# Nanobody design against an Actinomadura DUF4829 protein

The target is a DUF4829 domain-containing protein from Actinomadura, possibly a single domain of it. The site combines a helical surface, where nonpolar side chains lie among glutamine and arginine, with a neighbouring arginine-bearing strand.

Target sequence: MSQAAVQVMWTVDAAIDRGQGDAYRRARPFLTPEYAARSDAQPLGAVPSAWRDHRAYARVRLAPQTPEDGVPPDNARTAHRQWEVTVTPVGRDGWKGPSTRAVAFVTLTRGAGDAWRVSGVTTA

Starting nanobody: QVQLVESGGGLVQAGGSLRLSCAASGFTLSNAILWWYRQAPGKEREWVAAIDVKGGDTWYADSVKGRFTISRDNAKNTVYLQMNSLKPEDTAVYYCNVLTPDDDGWSTLYWGQGTQVTVSA

Residues are numbered sequentially along each chain, not by an antibody scheme. All structures and outcomes here come from computation rather than measurement.

Initially, the binder's CDR1, CDR2 and framework cover the helical surface around target Val8, Arg26, Pro29 and Phe30, while CDR3 reaches the strand at target Arg59, Val60 and Arg61. Every mutation is in the binder. Each variant is made from, and compared with, the best design so far, called the reference.

## 1. Leu99Pro and Ser107Leu

With Leu99Pro and Ser107Leu, both in CDR3, predicted affinity decreases sharply. In the reference, Leu99 rests against target Gln7, Val8 and Thr11, while Ser107 hydrogen-bonds to Gln7 and pairs its backbone with target Val60. The variant cannot be placed reliably. Proline may distort the loop's base, or leucine may crowd the strand pairing.

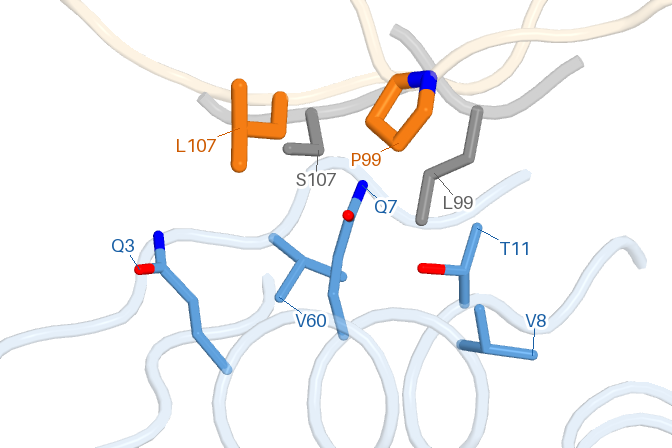
Leu99Pro and Ser107Leu near target Gln7, Val8, Thr11 and Val60, with old side chains gray, new ones orange and target residues blue. Dashes in these pictures mark polar contacts in a single prediction; the text counts only contacts that most of the models share.

## 2. Leu99Met and Asp102Arg

The CDR3 pair Leu99Met and Asp102Arg ranks worse than the starting design. Asp102 forms a salt bridge with target Arg59, so arginine could turn attraction into repulsion. Methionine also alters the side chain facing target Val8. Without a dependable model of the complex, neither explanation can be checked.

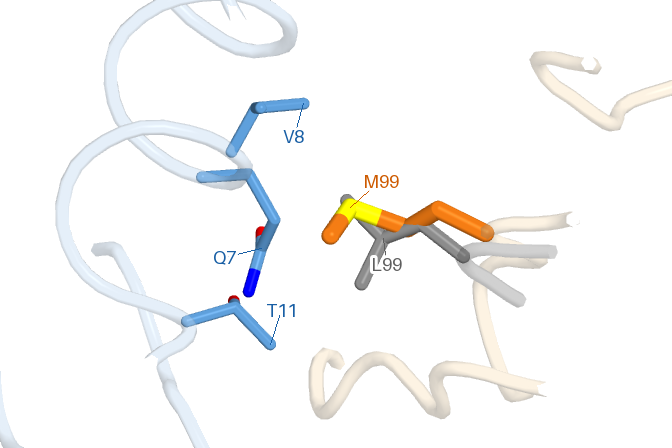
Leu99Met beside target Gln7, Val8 and Thr11.

## 3. Leu109Tyr

Leu109Tyr is predicted to be harmful to the starting design. This CDR3 leucine lies against target Thr11 and Arg26. A larger ring may be hard to accommodate in these surroundings, but the variant's placement is too uncertain to show why it suffers.

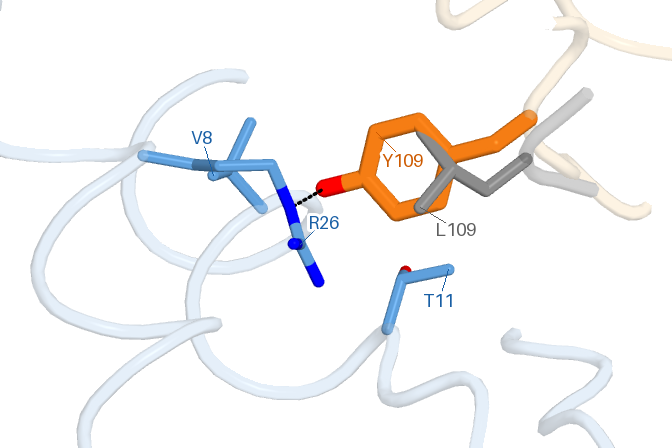
Leu109Tyr with target Val8, Thr11 and Arg26.

## 4. Trp59Met and Leu99Val

Predicted affinity increases with Trp59Met in CDR2 and Leu99Val in CDR3, and this variant becomes the reference. Methionine retains tryptophan's packing against target Pro29 and Phe30 but gives up its hydrogen bond to the Pro29 backbone. Valine keeps only target Gln7 among leucine's partners.

Elsewhere, binder Tyr37 gains a hydrogen bond to the target Arg26 backbone, and binder Thr108 meets target Arg59. The smaller side chains may let the surfaces settle together, though neither can be credited separately.

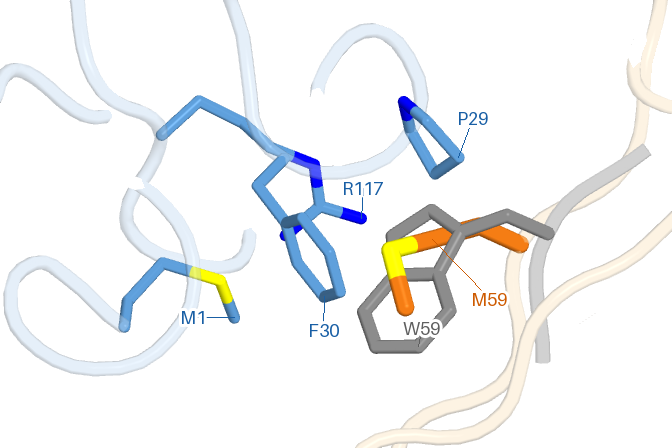
Trp59Met among target Met1, Pro29, Phe30 and Arg117.

## 5. Asn97Asp and Gly105Pro

The variant carrying Asn97Asp and Gly105Pro in CDR3 is far inferior by the score. Residue 97 only grazes target Arg26 in either form. Proline packs against target Arg61, which glycine merely brushed, while binder Thr108 leaves target Arg59. These modest changes do not explain so large a drop. A partly buried charge or a strained loop might.

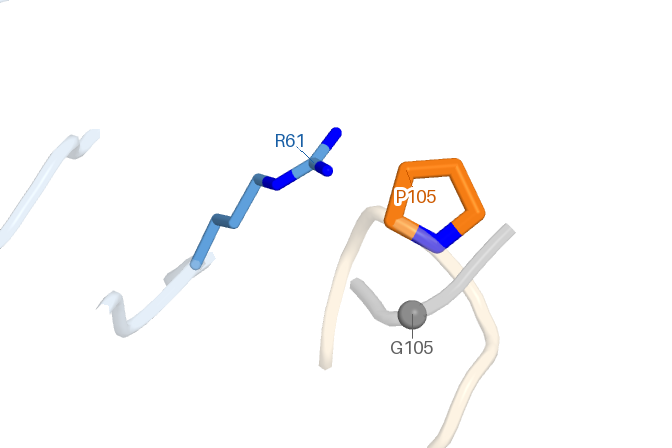
Gly105Pro next to target Arg61.

## 6. Asp52Pro and Asp102Pro

The modelled interface deteriorates with Asp52Pro in CDR2 and Asp102Pro in CDR3. Pro52 turns a marginal contact with target Phe30 into packing, but binder Met59 loses that same partner. Pro102 forfeits the salt bridge to target Arg59 and only skims Gln3 and Gln7. Binder Tyr37 also loses its bond to target Arg26, so lost polar interactions plausibly outweigh the added packing.

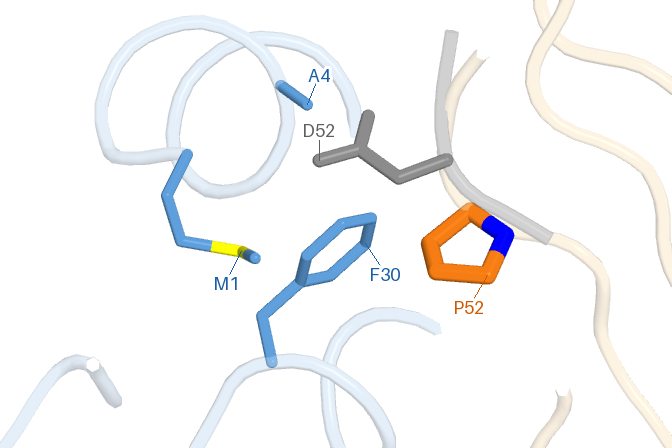
Asp52Pro near target Met1, Ala4 and Phe30.

## 7. Asp52Tyr and Ser107Gly

Together, Asp52Tyr and Ser107Gly rank worse than the reference. Tyrosine reaches target Ala4, where aspartate had only glancing contacts with Met1 and Phe30. Glycine preserves the backbone pairing with target Val60 but loses serine's hydrogen bond and packing with Gln7. A looser CDR3 may be the cost, as may the loss of binder Tyr37's bond to target Arg26.

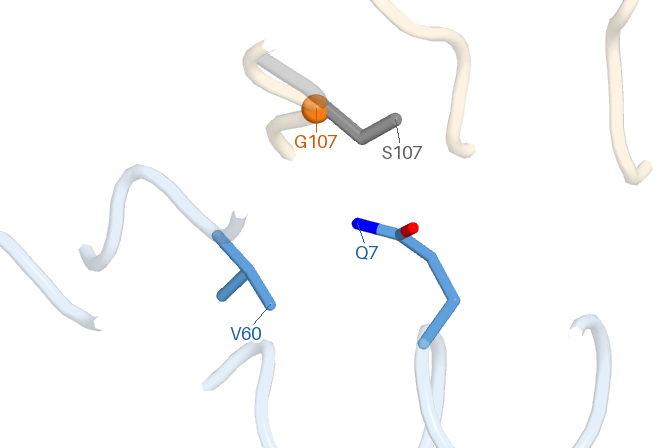
Ser107Gly with target Gln7 and Val60.

## 8. Leu109Tyr

Leu109Tyr, now made alongside Met59 and Val99, is superior by the score and is carried forward. Tyrosine keeps leucine's contact with target Arg26 and exchanges Thr11 for Ile16, a nonpolar partner suited to its ring. Binder Val99 shifts from target Gln7 to Val8.

The same mutation is harmful in variant 3, so its effect depends on the background. One reading is that shortening binder residue 99 makes room for the ring.

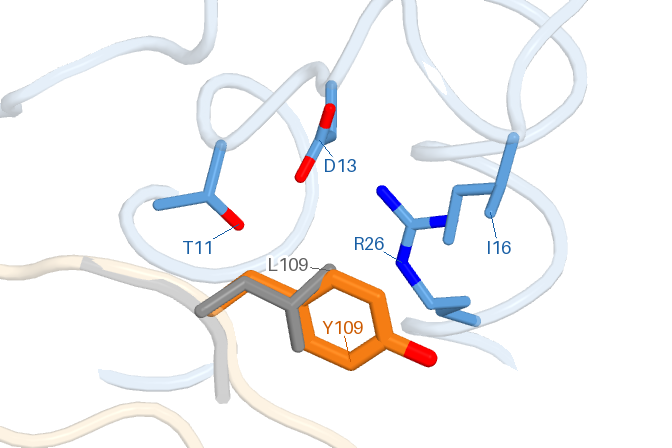
Leu109Tyr among target Thr11, Asp13, Ile16 and Arg26.

## 9. Ser107Asp

Ser107Asp alone causes a large decrease in predicted affinity. Serine bonds to target Gln7 right beside its backbone pairing with Val60. No trustworthy arrangement emerges for the variant, but a carboxylate would probably be costly to strip of water in so confined a spot, even with target arginines nearby.

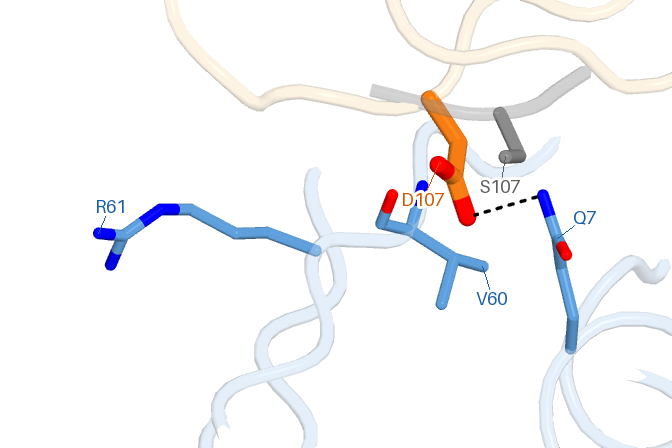
Ser107Asp near target Gln7, Val60 and Arg61.

## 10. Asp52Tyr

On its own, Asp52Tyr is predicted to be harmless, ranking about level with the reference, and is not kept. Aspartate scarcely reaches target Met1 and Ala4, whereas tyrosine lies against both and against Phe30. Binder Trp35 also gains a hydrogen bond to the target Arg26 backbone. The extra contacts bring no evident advantage.

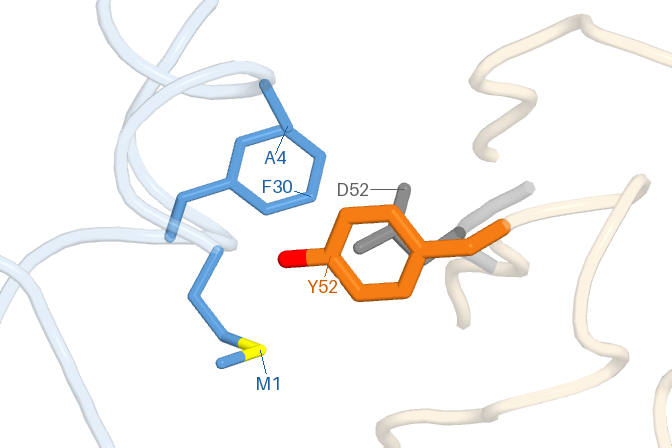
Asp52Tyr beside target Met1, Ala4 and Phe30.

## 11. Ser107Thr and Thr108Asp

With Ser107Thr and Thr108Asp, the design ranks far worse. Thr107 keeps the pairing with target Val60 and adds a further bond to its backbone, but packs against Gln7 instead of hydrogen-bonding to it. Asp108 trades packing on target Tyr57 for a salt bridge with Arg59.

Meanwhile, binder Trp35 loses its packing on target Arg26 and Tyr37 its bond there. The local gains may come at the expense of the fit on the helical surface.

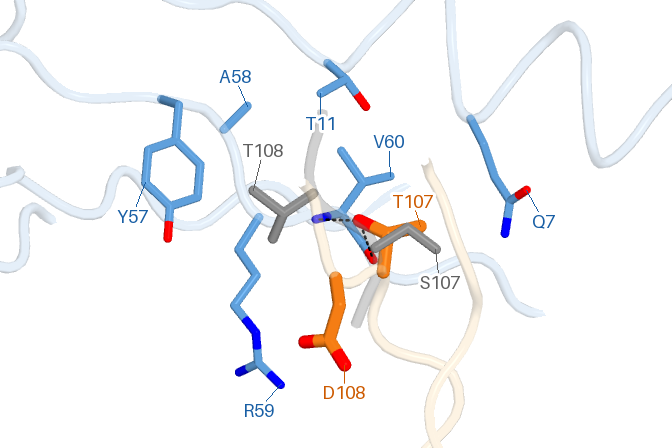
Ser107Thr and Thr108Asp with target Gln7, Tyr57, Arg59 and Val60.

## 12. Asp52Tyr and Ser107Ala

The modelled interface improves with Asp52Tyr and Ser107Ala, and both enter the reference. In place of aspartate's faint contacts, Tyr52 nestles among target Ser2, Ala5, Phe30 and Ala115 and hydrogen-bonds to the Trp116 backbone. Ala107 replaces the hydrogen bond to target Gln7 with packing and stays paired with Val60. Binder Ile33 gains target Ala5 and Val8, and Trp35 gains Phe30.

Alanine is the only difference from variant 10, so it may permit a seating that makes better use of the tyrosine. Its effect without Tyr52 is untested.

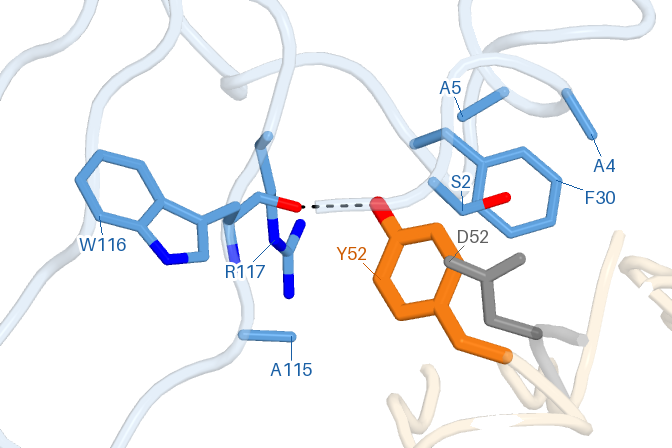
Asp52Tyr among target Ser2, Ala5, Phe30, Ala115 and Trp116.

## 13. Asp102Glu and Tyr109Glu

The combination of Asp102Glu and Tyr109Glu is predicted to be very harmful. In the reference, Asp102 pairs with target Arg59, and Tyr109 covers target Thr11, Ile16 and Arg26. The variant has no reliable modelled position. Putting a charge where a ring covers Ile16 is a likely penalty, and lengthening the acid at 102 may add to it.

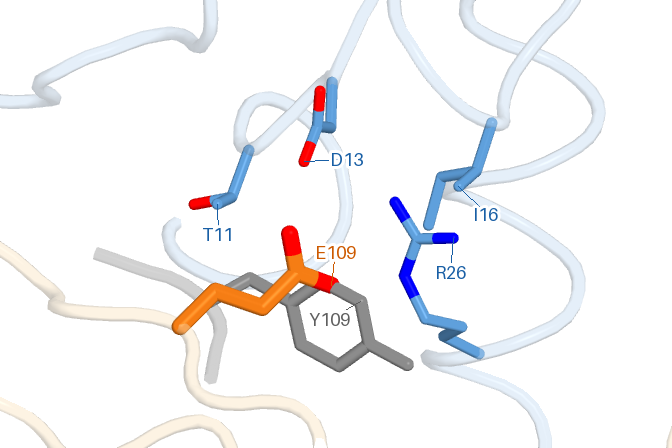
Tyr109Glu near target Thr11, Asp13, Ile16 and Arg26.

## 14. Trp35Tyr and Gly105Val

Predicted affinity decreases steeply with Trp35Tyr in CDR1 and Gly105Val in CDR3. Trp35 spans target Val8, Arg26, Pro29 and Phe30, and the Gly105 backbone bonds to target Gln7. The new contacts cannot be assigned with confidence. Tyrosine may underfill the nonpolar patch, while valine may resist a turn that glycine allows.

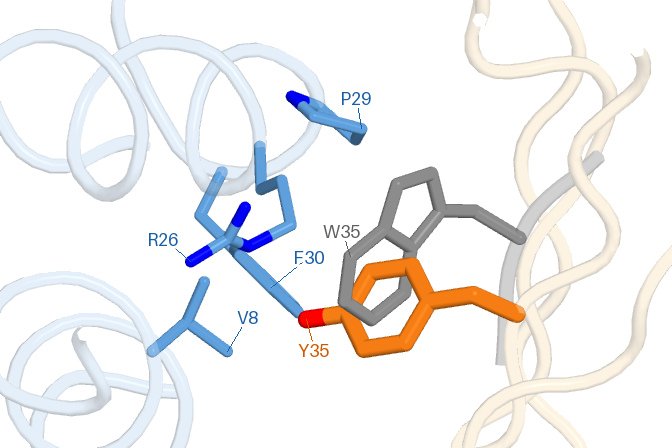
Trp35Tyr with target Val8, Arg26, Pro29 and Phe30.

## 15. Val99Ile and Asp104Glu

Val99Ile with Asp104Glu is markedly inferior by the score. Isoleucine adds target Gln7 and Thr11 to valine's contact with Val8, and residue 104 keeps its backbone hydrogen bond to target Arg61. However, binder Trp35 loses target Pro29 and Phe30, and Ile33 loses Ala5. Extra bulk at 99 may lever CDR1 away, although the glutamate could also contribute.

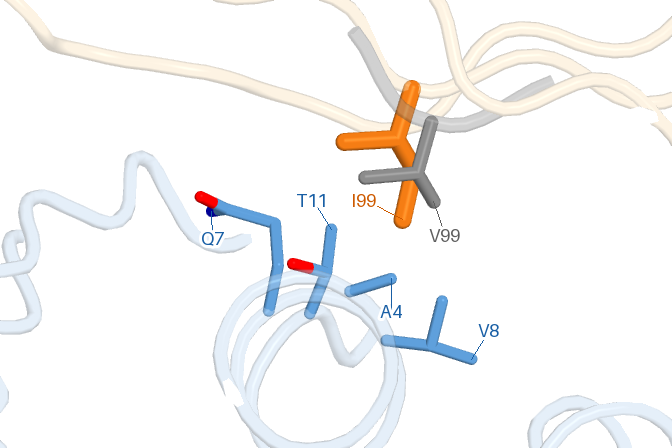
Val99Ile beside target Ala4, Gln7, Val8 and Thr11.

## 16. Ile33Val and Asp102Glu

Under Ile33Val in CDR1 and Asp102Glu in CDR3, the modelled interface deteriorates greatly. Valine holds target Val8 and Phe30 but no longer reaches Ala4 or Ala5. Glu102 loses the salt bridge to target Arg59 and finds no stable partner. The binder shifts, and its Trp35 comes off target Pro29 and Phe30. Both mutations preserve chemical character, which suggests that side-chain length matters at one or both positions.

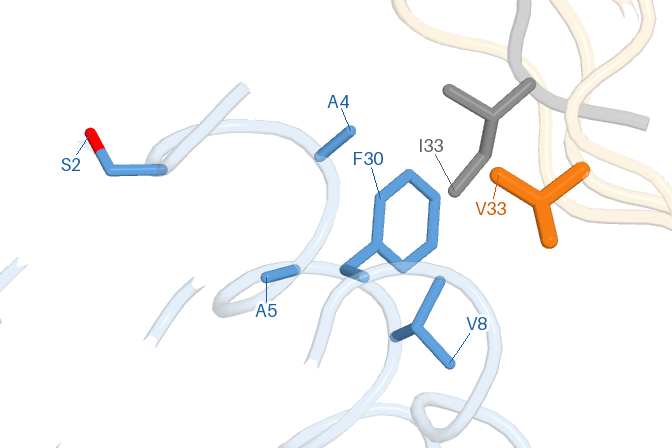
Ile33Val among target Ala4, Ala5, Val8 and Phe30.

## 17. Trp106Phe and Ala107Ser

The variant with Trp106Phe and Ala107Ser ranks worse. Phenylalanine still lies along target Arg59, Val60 and Arg61 but lacks tryptophan's reach to Thr86 and Thr88. Serine restores the hydrogen bond to target Gln7, while binder Ile33, Trp35 and Tyr52 each shed some packing. The smaller ring, the return to serine or both could be responsible.

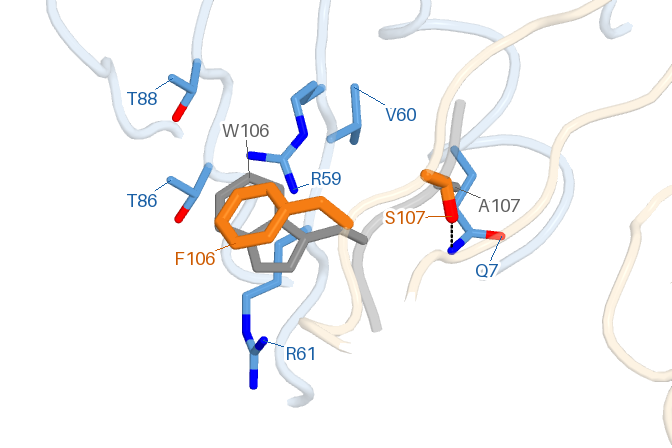
Trp106Phe and Ala107Ser with target Gln7, Arg59, Val60, Arg61, Thr86 and Thr88.

## The resulting design

Variant 12 is the best overall, carrying Asp52Tyr, Trp59Met, Leu99Val, Ser107Ala and Leu109Tyr. It ranks far better than the starting nanobody, and its interface is predicted with confidence.

Final sequence: QVQLVESGGGLVQAGGSLRLSCAASGFTLSNAILWWYRQAPGKEREWVAAIYVKGGDTMYADSVKGRFTISRDNAKNTVYLQMNSLKPEDTAVYYCNVVTPDDDGWATYYWGQGTQVTVSA

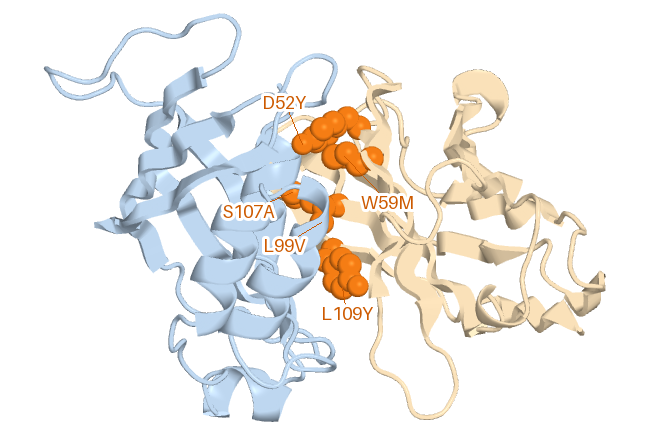
The whole final complex, with the target pale blue, the binder pale orange and side chains that differ from the start as orange spheres.

## What this target wants from a binder

On the helical surface, the predictions favor closely fitted nonpolar and aromatic side chains. Binder Ile33 and Trp35 cover target Val8 and Phe30, Tyr52 and Met59 extend that cover toward target Ala115, and Tyr109 spans target Thr11, Ile16 and Arg26. Framework Tyr37 adds hydrogen bonds to the target backbone. The two introduced tyrosines depend on context: Tyr109 helps with Met59 and the compact Val99 present, and Tyr52 is part of a gain only when joined by Ala107.

Along the strand, the predictions favor binder Asp102 opposite target Arg59, the broad ring of Trp106 reaching target Thr86 and Thr88, glycine at 105, and a small, uncharged alanine at 107 whose backbone pairs with target Val60.

The clearest thing to avoid is aspartate at binder position 107. Evidence from paired mutations also argues against bulk or glycine there, replacing Asp102 or Gly105, enlarging Val99, shrinking Ile33, Trp35 or Trp106, and adding acids at 97, 108 or 109. Although the site is rich in arginine, the predictions favor preserving the fit across both helices and strand over adding negative charge or local contacts.